Scientist: The target is a PadR family transcriptional regulator from Armatimonadota, possibly just one domain of it, and the binder is a 77-residue minibinder.

The target sequence is: MIRYLRACCIVRERDNEMAFRSDLDAVLLGALADGPLHGYAIVKSLQKNSNGLLRLGEGQLYPALHKLEQVGFVTATWDQQEGKPSRRIYRLTQAGRDELERQRTTWLKFVKSINSVLKTQ

The starting binder is: SSDEDEIDEMIDNVFNLFEYVIYSIARSNPERAREYIEYLKELVESLLESEEVDEDDKELLERILRALEEYEEALDQ

Modelled complex:
């Protein structure tokens, strides 16, 4: 099973697909690489930066962010909003940045291998 | 436009409230979760009727609505 290819298949028809949490974890860490974001901003950033190819599974965003927080890769602070409930702003920890670099390195090795098999040089 | 900014703020509020639903369920507070679900379903349904919400956001909102319905059903048990 090729986990990175499954990440591209986390798309519009969630009911008939298995969730692939490790791919989502890497994608969320990548979304936070350039600074802190709240939930909707993360989703829009992923859509924009992937030209619409990477879409979060419905209802998977916050459980995945909460898991990343529990394992120490992200942290969140409450941001006060006038007339609205507070919202959480997510950011990478140092451990999260280290994990993102590990994910990038692993991905580059994988892509290089796939390119060799597919003869896309 | 100011209309597009208002829609984005409403959708941002949907995401924020959806996180409160998740927190309420995780902390075993079904009364709070049900209150958020009821309000959020109406807000999402109103946004889905809008011509100003683009197709990507409509897909997100539809998935949120389905998740809310599943949570509501689970809480009624």
């Amino acid at each position: 099973m090729i986990r990175y290819l499954r990440a591209c298949c986390i798309v519009r028809e969630r009911d008939n697909e298995m969730a692939f949490r490790s791919d989502l974890d890497a994608v969320l860490l990548g979304a936070l690489a350039d600074g802190p974001l709240h939930g909707y901003a993360i989703v829009k950033s992923l859509q924009k930066n992937s030209n619409g190819l990477l879409r979060l599974g419905e209802g998977q965003l916050y459980p995945a962010l909460h898991k990343l927080e529990q394992v120490g890769f992200v942290t969140a602070t409450w941001d006060q909003q006038e007339g609205k409930p507070s919202r959480r702003i997510y950011r990478l920890t140092q451990a999260g940045r280290d994990e993102l670099e590990r994910q990038r390195t692993t991905w580059l090795k994988f892509v290089k291998s796939i390119n060799s098999v597919l003869k896309t040089q | 436009s100011s209309d597009e900014d208002e829609i984005d703020e409403m959708i941002d509020n949907v995401f924020n409230l959806f996180e409160y639903v998740i927190y309420s369920i995780a902390r075993s507070n079904p009364e709070r979760a049900r209150e958020y679900i009821e309000y959020l379903k109406e807000l999402v349904e109103s946004l889905l009727e809008s011509e100003e919400v683009d197709e990507d956001d409509k897909e997100l909102l539809e998935r949120i609505l389905r998740a809310l319905e599943e949570y509501e059903e689970a809480l009624d048990q």

Where do they meet?

Colleague: The binder's first and third helices lie against a helical surface of the target carrying Tyr40, Val43, Lys44, Tyr62 and His66, and beside it the strands and loop bearing Trp78, Pro85, Arg87, Arg88 and Tyr90. Every structure and binding outcome here is computed rather than measured.

Scientist: In the first round the binder gets methionine in place of Glu19 and tyrosine in place of Arg63. Is that deleterious?

Colleague: Yes, severely so in the prediction, which finds no reliable binding arrangement. Glu19 had hydrogen bonded to target His66 and Tyr90 and formed a salt bridge with target Arg88, which methionine cannot reproduce. But Arg63 had touched target Glu58, so either change could be responsible. The starting design remains the parent sequence, the best so far, on which the next round builds.

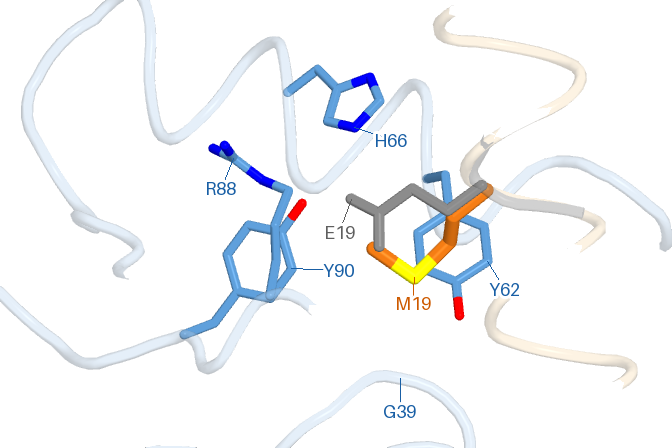
Methionine in place of Glu19, overlaid on the parent's pose near target Tyr62, His66, Arg88 and Tyr90, with the old side chain gray, the new one orange and target residues blue. These views use one predicted model apiece and draw its polar contacts as dashes; the discussion ignores those that don't recur across predictions.

Scientist: Were the binder to carry tyrosine in place of Asn16 and tryptophan in place of Glu19, how would it fare?

Colleague: Likely far worse than the parent sequence, with no convincing complex. Asn16 had hydrogen bonded to the backbone of target Pro85 and rested against target Arg87. Large rings may crowd both polar sites, though their effects can't be separated.

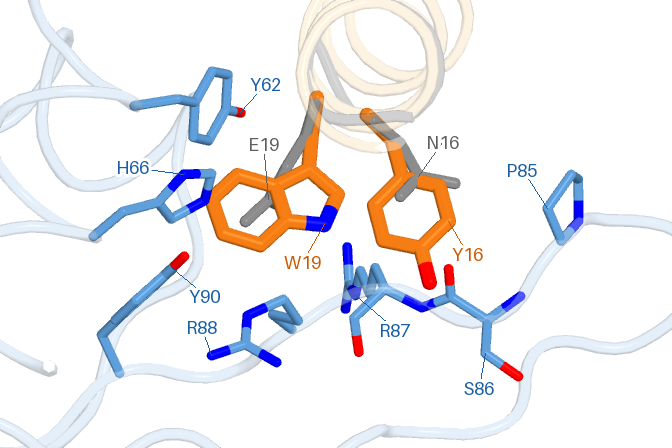
Tyrosine in place of Asn16 and tryptophan in place of Glu19, overlaid on the parent's pose near target His66, Pro85, Arg87 and Arg88.

Scientist: Say we put histidine in place of Phe15 and methionine in place of Glu19. Gain, loss or no real change?

Colleague: A large predicted loss, again without a dependable pose. Phe15 had nestled among target Tyr40, Val43 and Tyr62, a hydrophobic setting that probably suits the more polar histidine less well. Glu19 goes too, so the blame is uncertain.

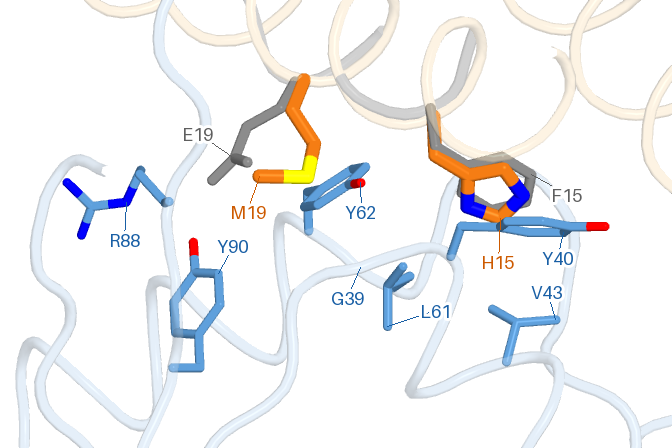
Histidine in place of Phe15 and methionine in place of Glu19, overlaid on the parent's pose near target Tyr40, Val43, Tyr62 and Arg88.

Scientist: Is phenylalanine in place of Asn16 deleterious on its own?

Colleague: Yes, it is predicted to be very damaging, leaving no trustworthy docking. Phenylalanine's ring can't make the hydrogen bond to the target's Pro85 backbone, and may be too bulky beside target Arg87.

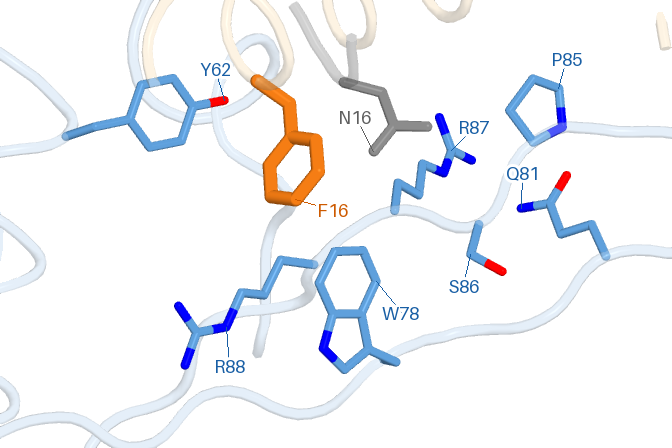
Phenylalanine in place of Asn16, near target Pro85, Ser86 and Arg87.

Scientist: How would the binder fare with alanine in place of Asp12?

Colleague: Likely better, and this becomes the parent sequence. The aspartate had a hydrogen bond to target His38 and a salt bridge to target Arg87, while alanine sits against target Tyr40. Burying a charge costs it its surrounding water, so a methyl group beside the ring may be the better bargain.

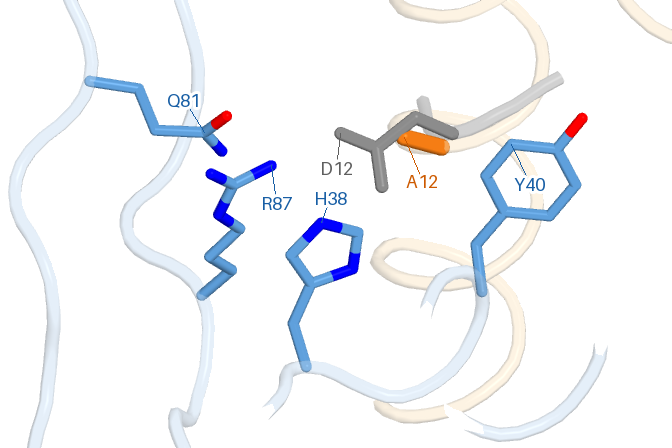
Alanine in place of Asp12, near target His38, Tyr40 and Arg87.

Scientist: Say we put serine in place of Asn16. Gain, loss or neither?

Colleague: A predicted gain, so the parent sequence now carries Ala12 and Ser16. Serine still touches target Arg87 but gives up hydrogen bonds to the target's Pro85 and Ser86 backbone. Binder Glu9 and Asn13 gain hydrogen bonds to that arginine, and Asn13 meets target Pro85, although binder Phe15 leaves target Val43 and binder Tyr20 loses its bond to target Ser86. A small residue may let the helix settle against this loop, which would also explain the trouble with rings.

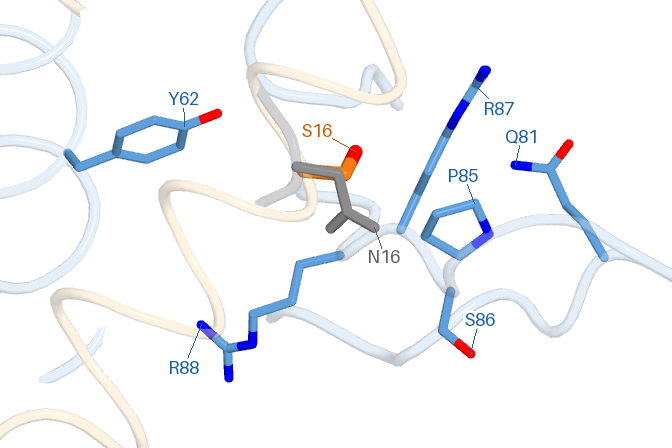
Serine in place of Asn16, near target Pro85, Ser86 and Arg87.

Scientist: Is tryptophan in place of Tyr23 deleterious?

Colleague: Yes, predicted binding worsens, so the tyrosine stays. It lies against target Tyr62, Pro63 and His66, whereas tryptophan contacts target Arg88 instead. Binder Ile22 reaches target Tyr62, apparently without compensating. The larger ring seems a poor fit for that patch.

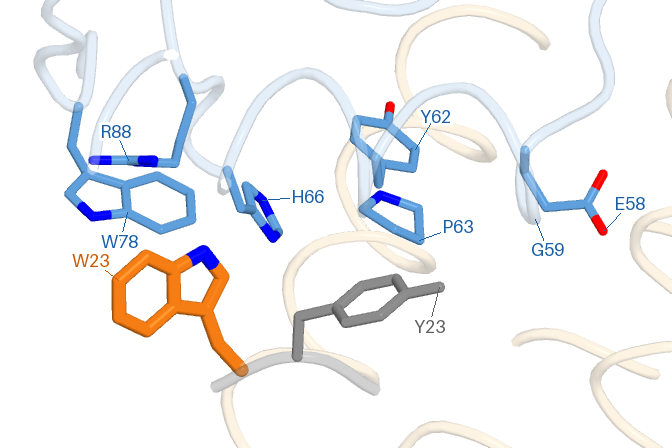
Tryptophan in place of Tyr23, near target Tyr62, Pro63, His66 and Arg88.

Scientist: Were it to carry glutamate in place of Asp5 and phenylalanine in place of Asp56, how would it compare?

Colleague: Likely better, and both enter the parent sequence. Position 5 has no lasting contact either way. Position 56 trades a salt bridge with target Arg55 for a ring resting against target Val43, Lys44, Gln47 and Arg55, whose long side chains offer hydrocarbon surface despite their polar tips. Binder Asp54 also pairs with target Lys44, and binder Leu60 reaches target Tyr40. The contacts point to phenylalanine, but the pair doesn't isolate it.

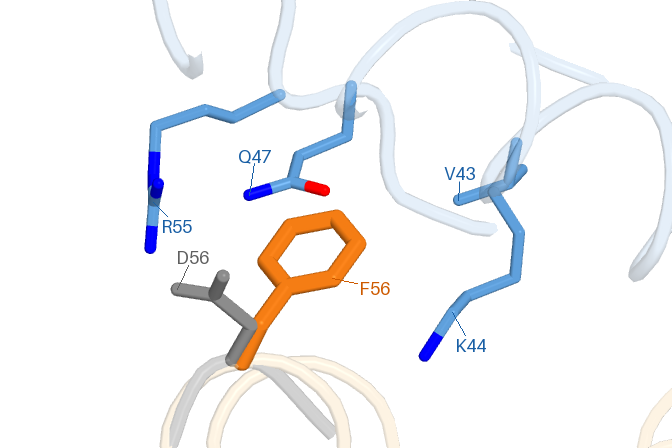
Phenylalanine in place of Asp56, near target Val43, Lys44, Gln47 and Arg55.

Scientist: Say we put glutamate in place of Asp8 and histidine in place of Ala67. Gain, loss or neither?

Colleague: No real change is predicted, and neither is kept. Position 8 only grazes target Tyr40 before and after. Histidine turns a glancing contact with target Glu58 into a hydrogen bond, and binder Glu19 gains a salt bridge to target Arg88. Such bonds may do little more than replace bonds to water.

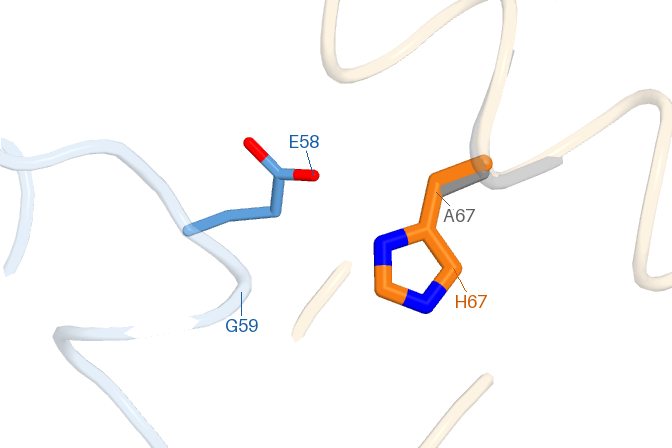
Histidine in place of Ala67, near target Glu58 and Gly59.

Scientist: Is glutamine in place of Tyr20 deleterious?

Colleague: Yes, it is predicted to weaken binding. Both residues touch target Trp78, but the neighbours shift: binder Tyr23 leaves target Tyr62 and His66 for Trp78, and binder Glu19 loses its hydrogen bond to that histidine. The ring at 20 may hold them in position, so it stays.

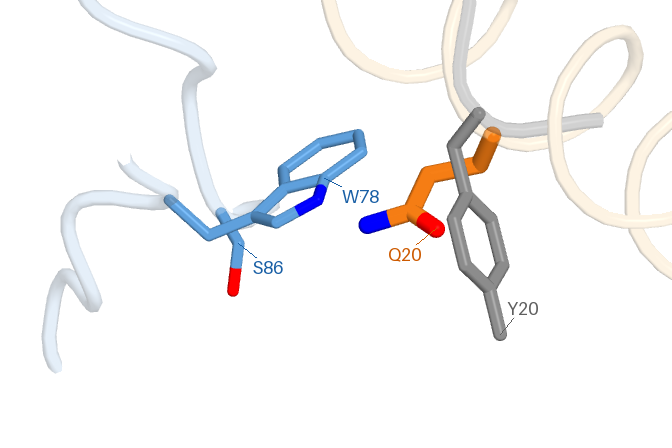
Glutamine in place of Tyr20, near target Trp78 and Ser86.

Scientist: How would the binder fare with serine in place of Arg63?

Colleague: Likely on par with the parent sequence, which stands. The arginine only brushes the target around Arg55 to Glu58 and Gln60, while serine hydrogen bonds to target Glu58. Neither seems to contribute much here.

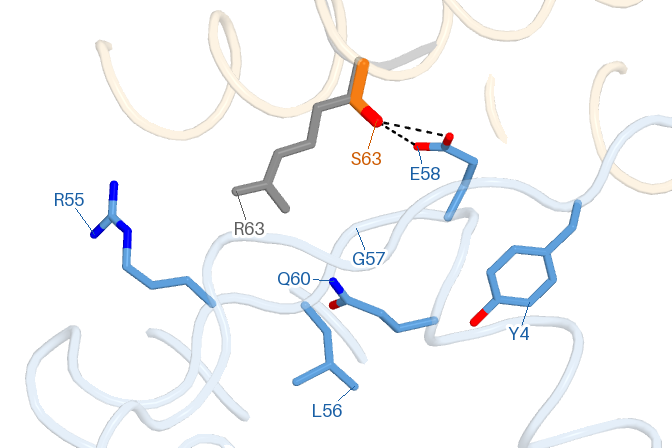
Serine in place of Arg63, near target Arg55, Glu58 and Gln60.

Scientist: Say we put asparagine in place of Asp57. Gain, loss or neither?

Colleague: A predicted loss, so it is dropped. Asparagine keeps the hydrogen bond to target Tyr40 but not the salt bridge to target Lys44. Binder Asp54 and Phe56 also lose that lysine, and Phe56 leaves target Arg55, while binder Asp8 picks the lysine up. With the shape almost unchanged, the charge is probably what organizes this corner.

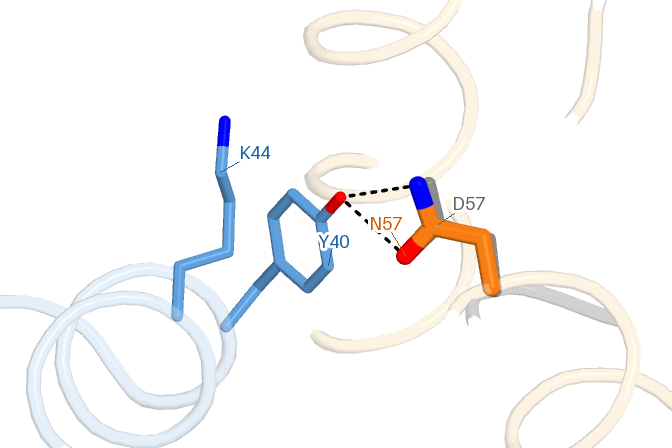
Asparagine in place of Asp57, near target Tyr40 and Lys44.

Scientist: Is aspartate in place of Asn13, together with glutamine in place of Tyr20, deleterious?

Colleague: Yes, the pair is predicted to bind less well and isn't kept. Aspartate stays against target Pro85 and replaces a hydrogen bond to target Arg87 with salt bridges to it and target Lys84. Yet binder Glu19 and Tyr23 lose the same contacts as with Gln20 alone, so the new charge appears not to rescue that change.

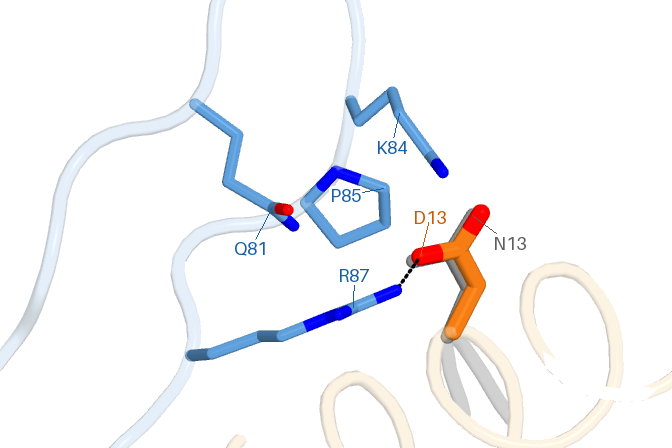
Aspartate in place of Asn13, near target Lys84, Pro85 and Arg87.

Scientist: Were it to carry leucine in place of Asn13 and glutamine in place of Glu19, how would it fare?

Colleague: Likely far worse, with no credible bound structure. Leucine can't make Asn13's hydrogen bond to target Arg87. Glutamine keeps Glu19's shape but removes its charge beside target His66, Arg88 and Tyr90. Either could be the cause.

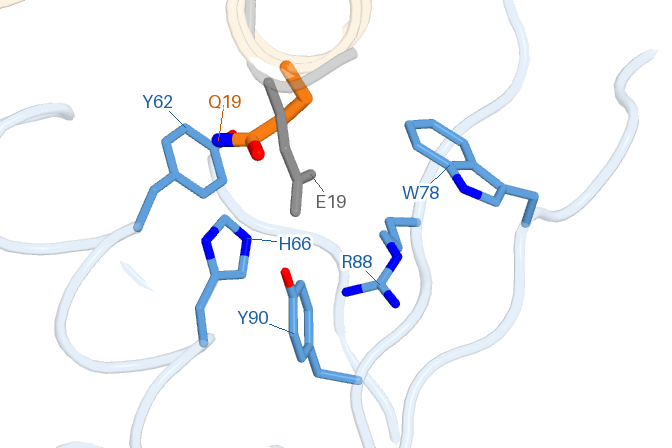
Glutamine in place of Glu19, overlaid on the parent's pose near target His66, Arg88 and Tyr90.

Scientist: Say we put glutamate in place of Tyr23. Gain, loss or neither?

Colleague: A predicted loss, so tyrosine remains. Glutamate holds no stable contact where the ring covered target Tyr62, Pro63 and His66, and binder Glu19 loses its bond to target His66 and its packing against target Tyr90. Since tryptophan also does worse, the patch seems to suit a ring of tyrosine's size.

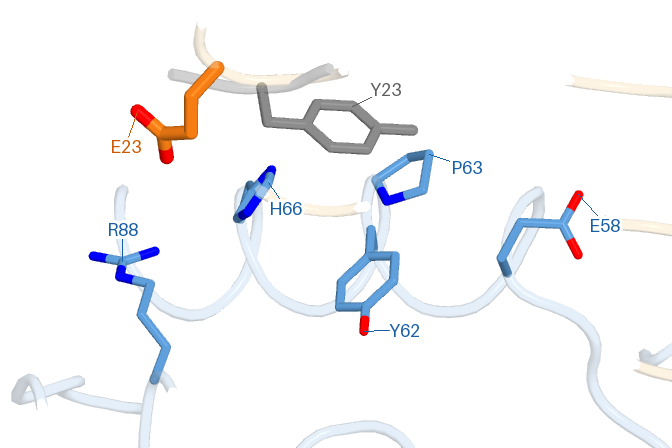
Glutamate in place of Tyr23, near target Tyr62, Pro63 and His66.

Scientist: Is aspartate in place of Ile11, with phenylalanine in place of Leu17, deleterious?

Colleague: Yes, heavily so in the prediction, which can't place the binder reliably. Ile11 had rested against target Tyr40, and Leu17 against target Pro85. A charge at the first hydrophobic contact or extra bulk at the second could explain it.

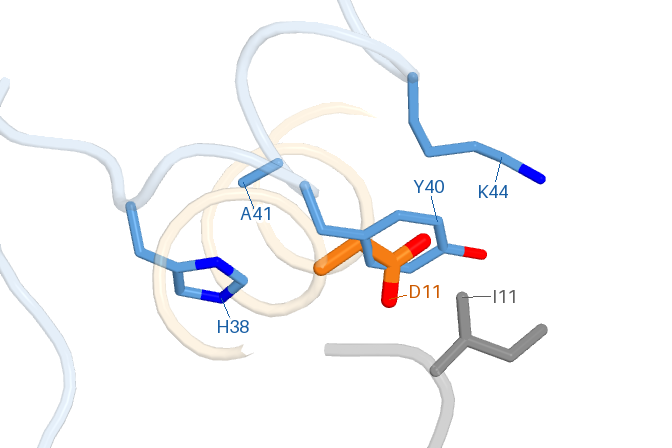
Aspartate in place of Ile11, overlaid on the parent's pose near target His38, Tyr40 and Lys44.

Scientist: How would the binder fare with asparagine in place of Phe56?

Colleague: Likely far worse, so phenylalanine stays. Asparagine merely skims target Gln47, abandoning target Val43, Lys44 and Arg55, and binder Leu60 loses target Tyr40. This single change supports the idea that the ring drove the earlier gain.

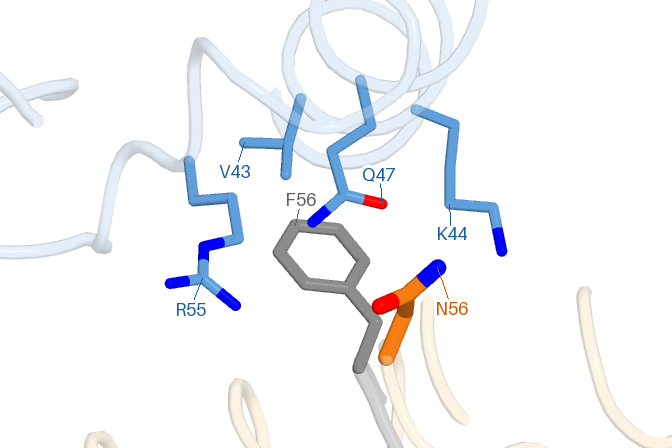
Asparagine in place of Phe56, near target Val43, Lys44, Gln47 and Arg55.

Scientist: Say we put isoleucine in place of Glu9 and histidine in place of Glu19. Gain, loss or neither?

Colleague: A large predicted loss, with no well-defined complex. Isoleucine removes Glu9's salt bridge to target Arg87, and histidine may not fit the hydrogen bonding to target His66 and Tyr90. Every variant lacking Glu19 does this badly, which suggests it matters, though it never changes alone.

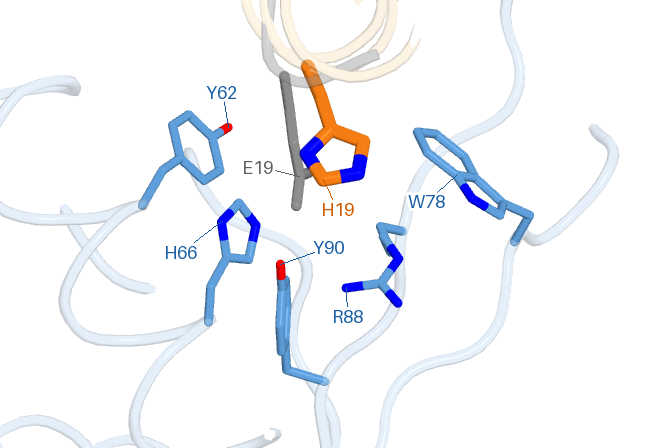
Histidine in place of Glu19, overlaid on the parent's pose near target His66, Arg88 and Tyr90.

Scientist: Is valine in place of Leu60 deleterious?

Colleague: Yes, strongly so in the prediction. Leucine reaches target Tyr40 and Val43, while valine only grazes target Glu58. Binder Phe15 gains target Val43 and binder Glu19 pairs with target Arg88, but that apparently falls short. Valine is probably too short for this spot, and it favors helices less than leucine does.

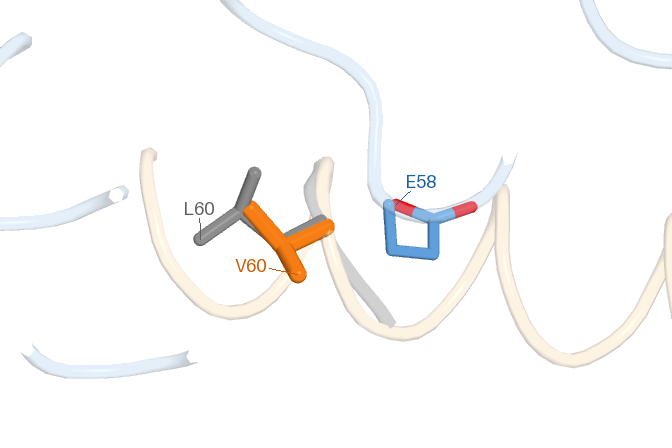
Valine in place of Leu60, with the old binder overlaid on the new pose near target Glu58.

Scientist: Which design is best overall?

Colleague: The parent sequence with glutamate in place of Asp5, alanine in place of Asp12, serine in place of Asn16 and phenylalanine in place of Asp56. It is predicted to bind far better than the starting design, with a confidently modelled interface.

Its sequence is: SSDEEEIDEMIANVFSLFEYVIYSIARSNPERAREYIEYLKELVESLLESEEVDEFDKELLERILRALEEYEEALDQ

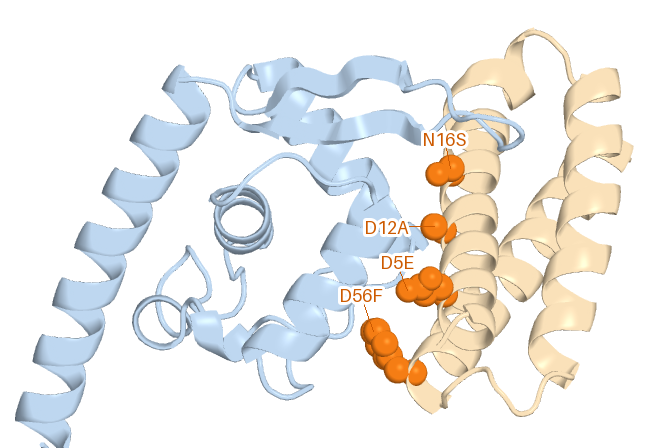
The whole final complex, with the target pale blue, the binder pale orange and side chains differing from the start shown as orange spheres.

Scientist: So what does this target want from a binder?

Colleague: The predictions favor hydrophobic cover around target Tyr40 and Val43, with binder Phe56 and Leu60 the best supported and Ile11 and Phe15 alongside. They favor small residues at binder positions 12 and 16, and tyrosines at 20 and 23, facing target Trp78 and the Tyr62 patch respectively. They also favor a negative charge at binder position 57 for target Lys44 and, less certainly, glutamate at 19 for target His66 and Tyr90, with binder Glu9 and Asn13 attending to target Arg87.

They argue against large rings at binder position 16, replacing the rings at 20, 23 or 56 with nonaromatic polar side chains, enlarging 23 or shortening 60. New hydrogen bonds from binder positions 63 and 67 to target Glu58 bring no evident predicted benefit.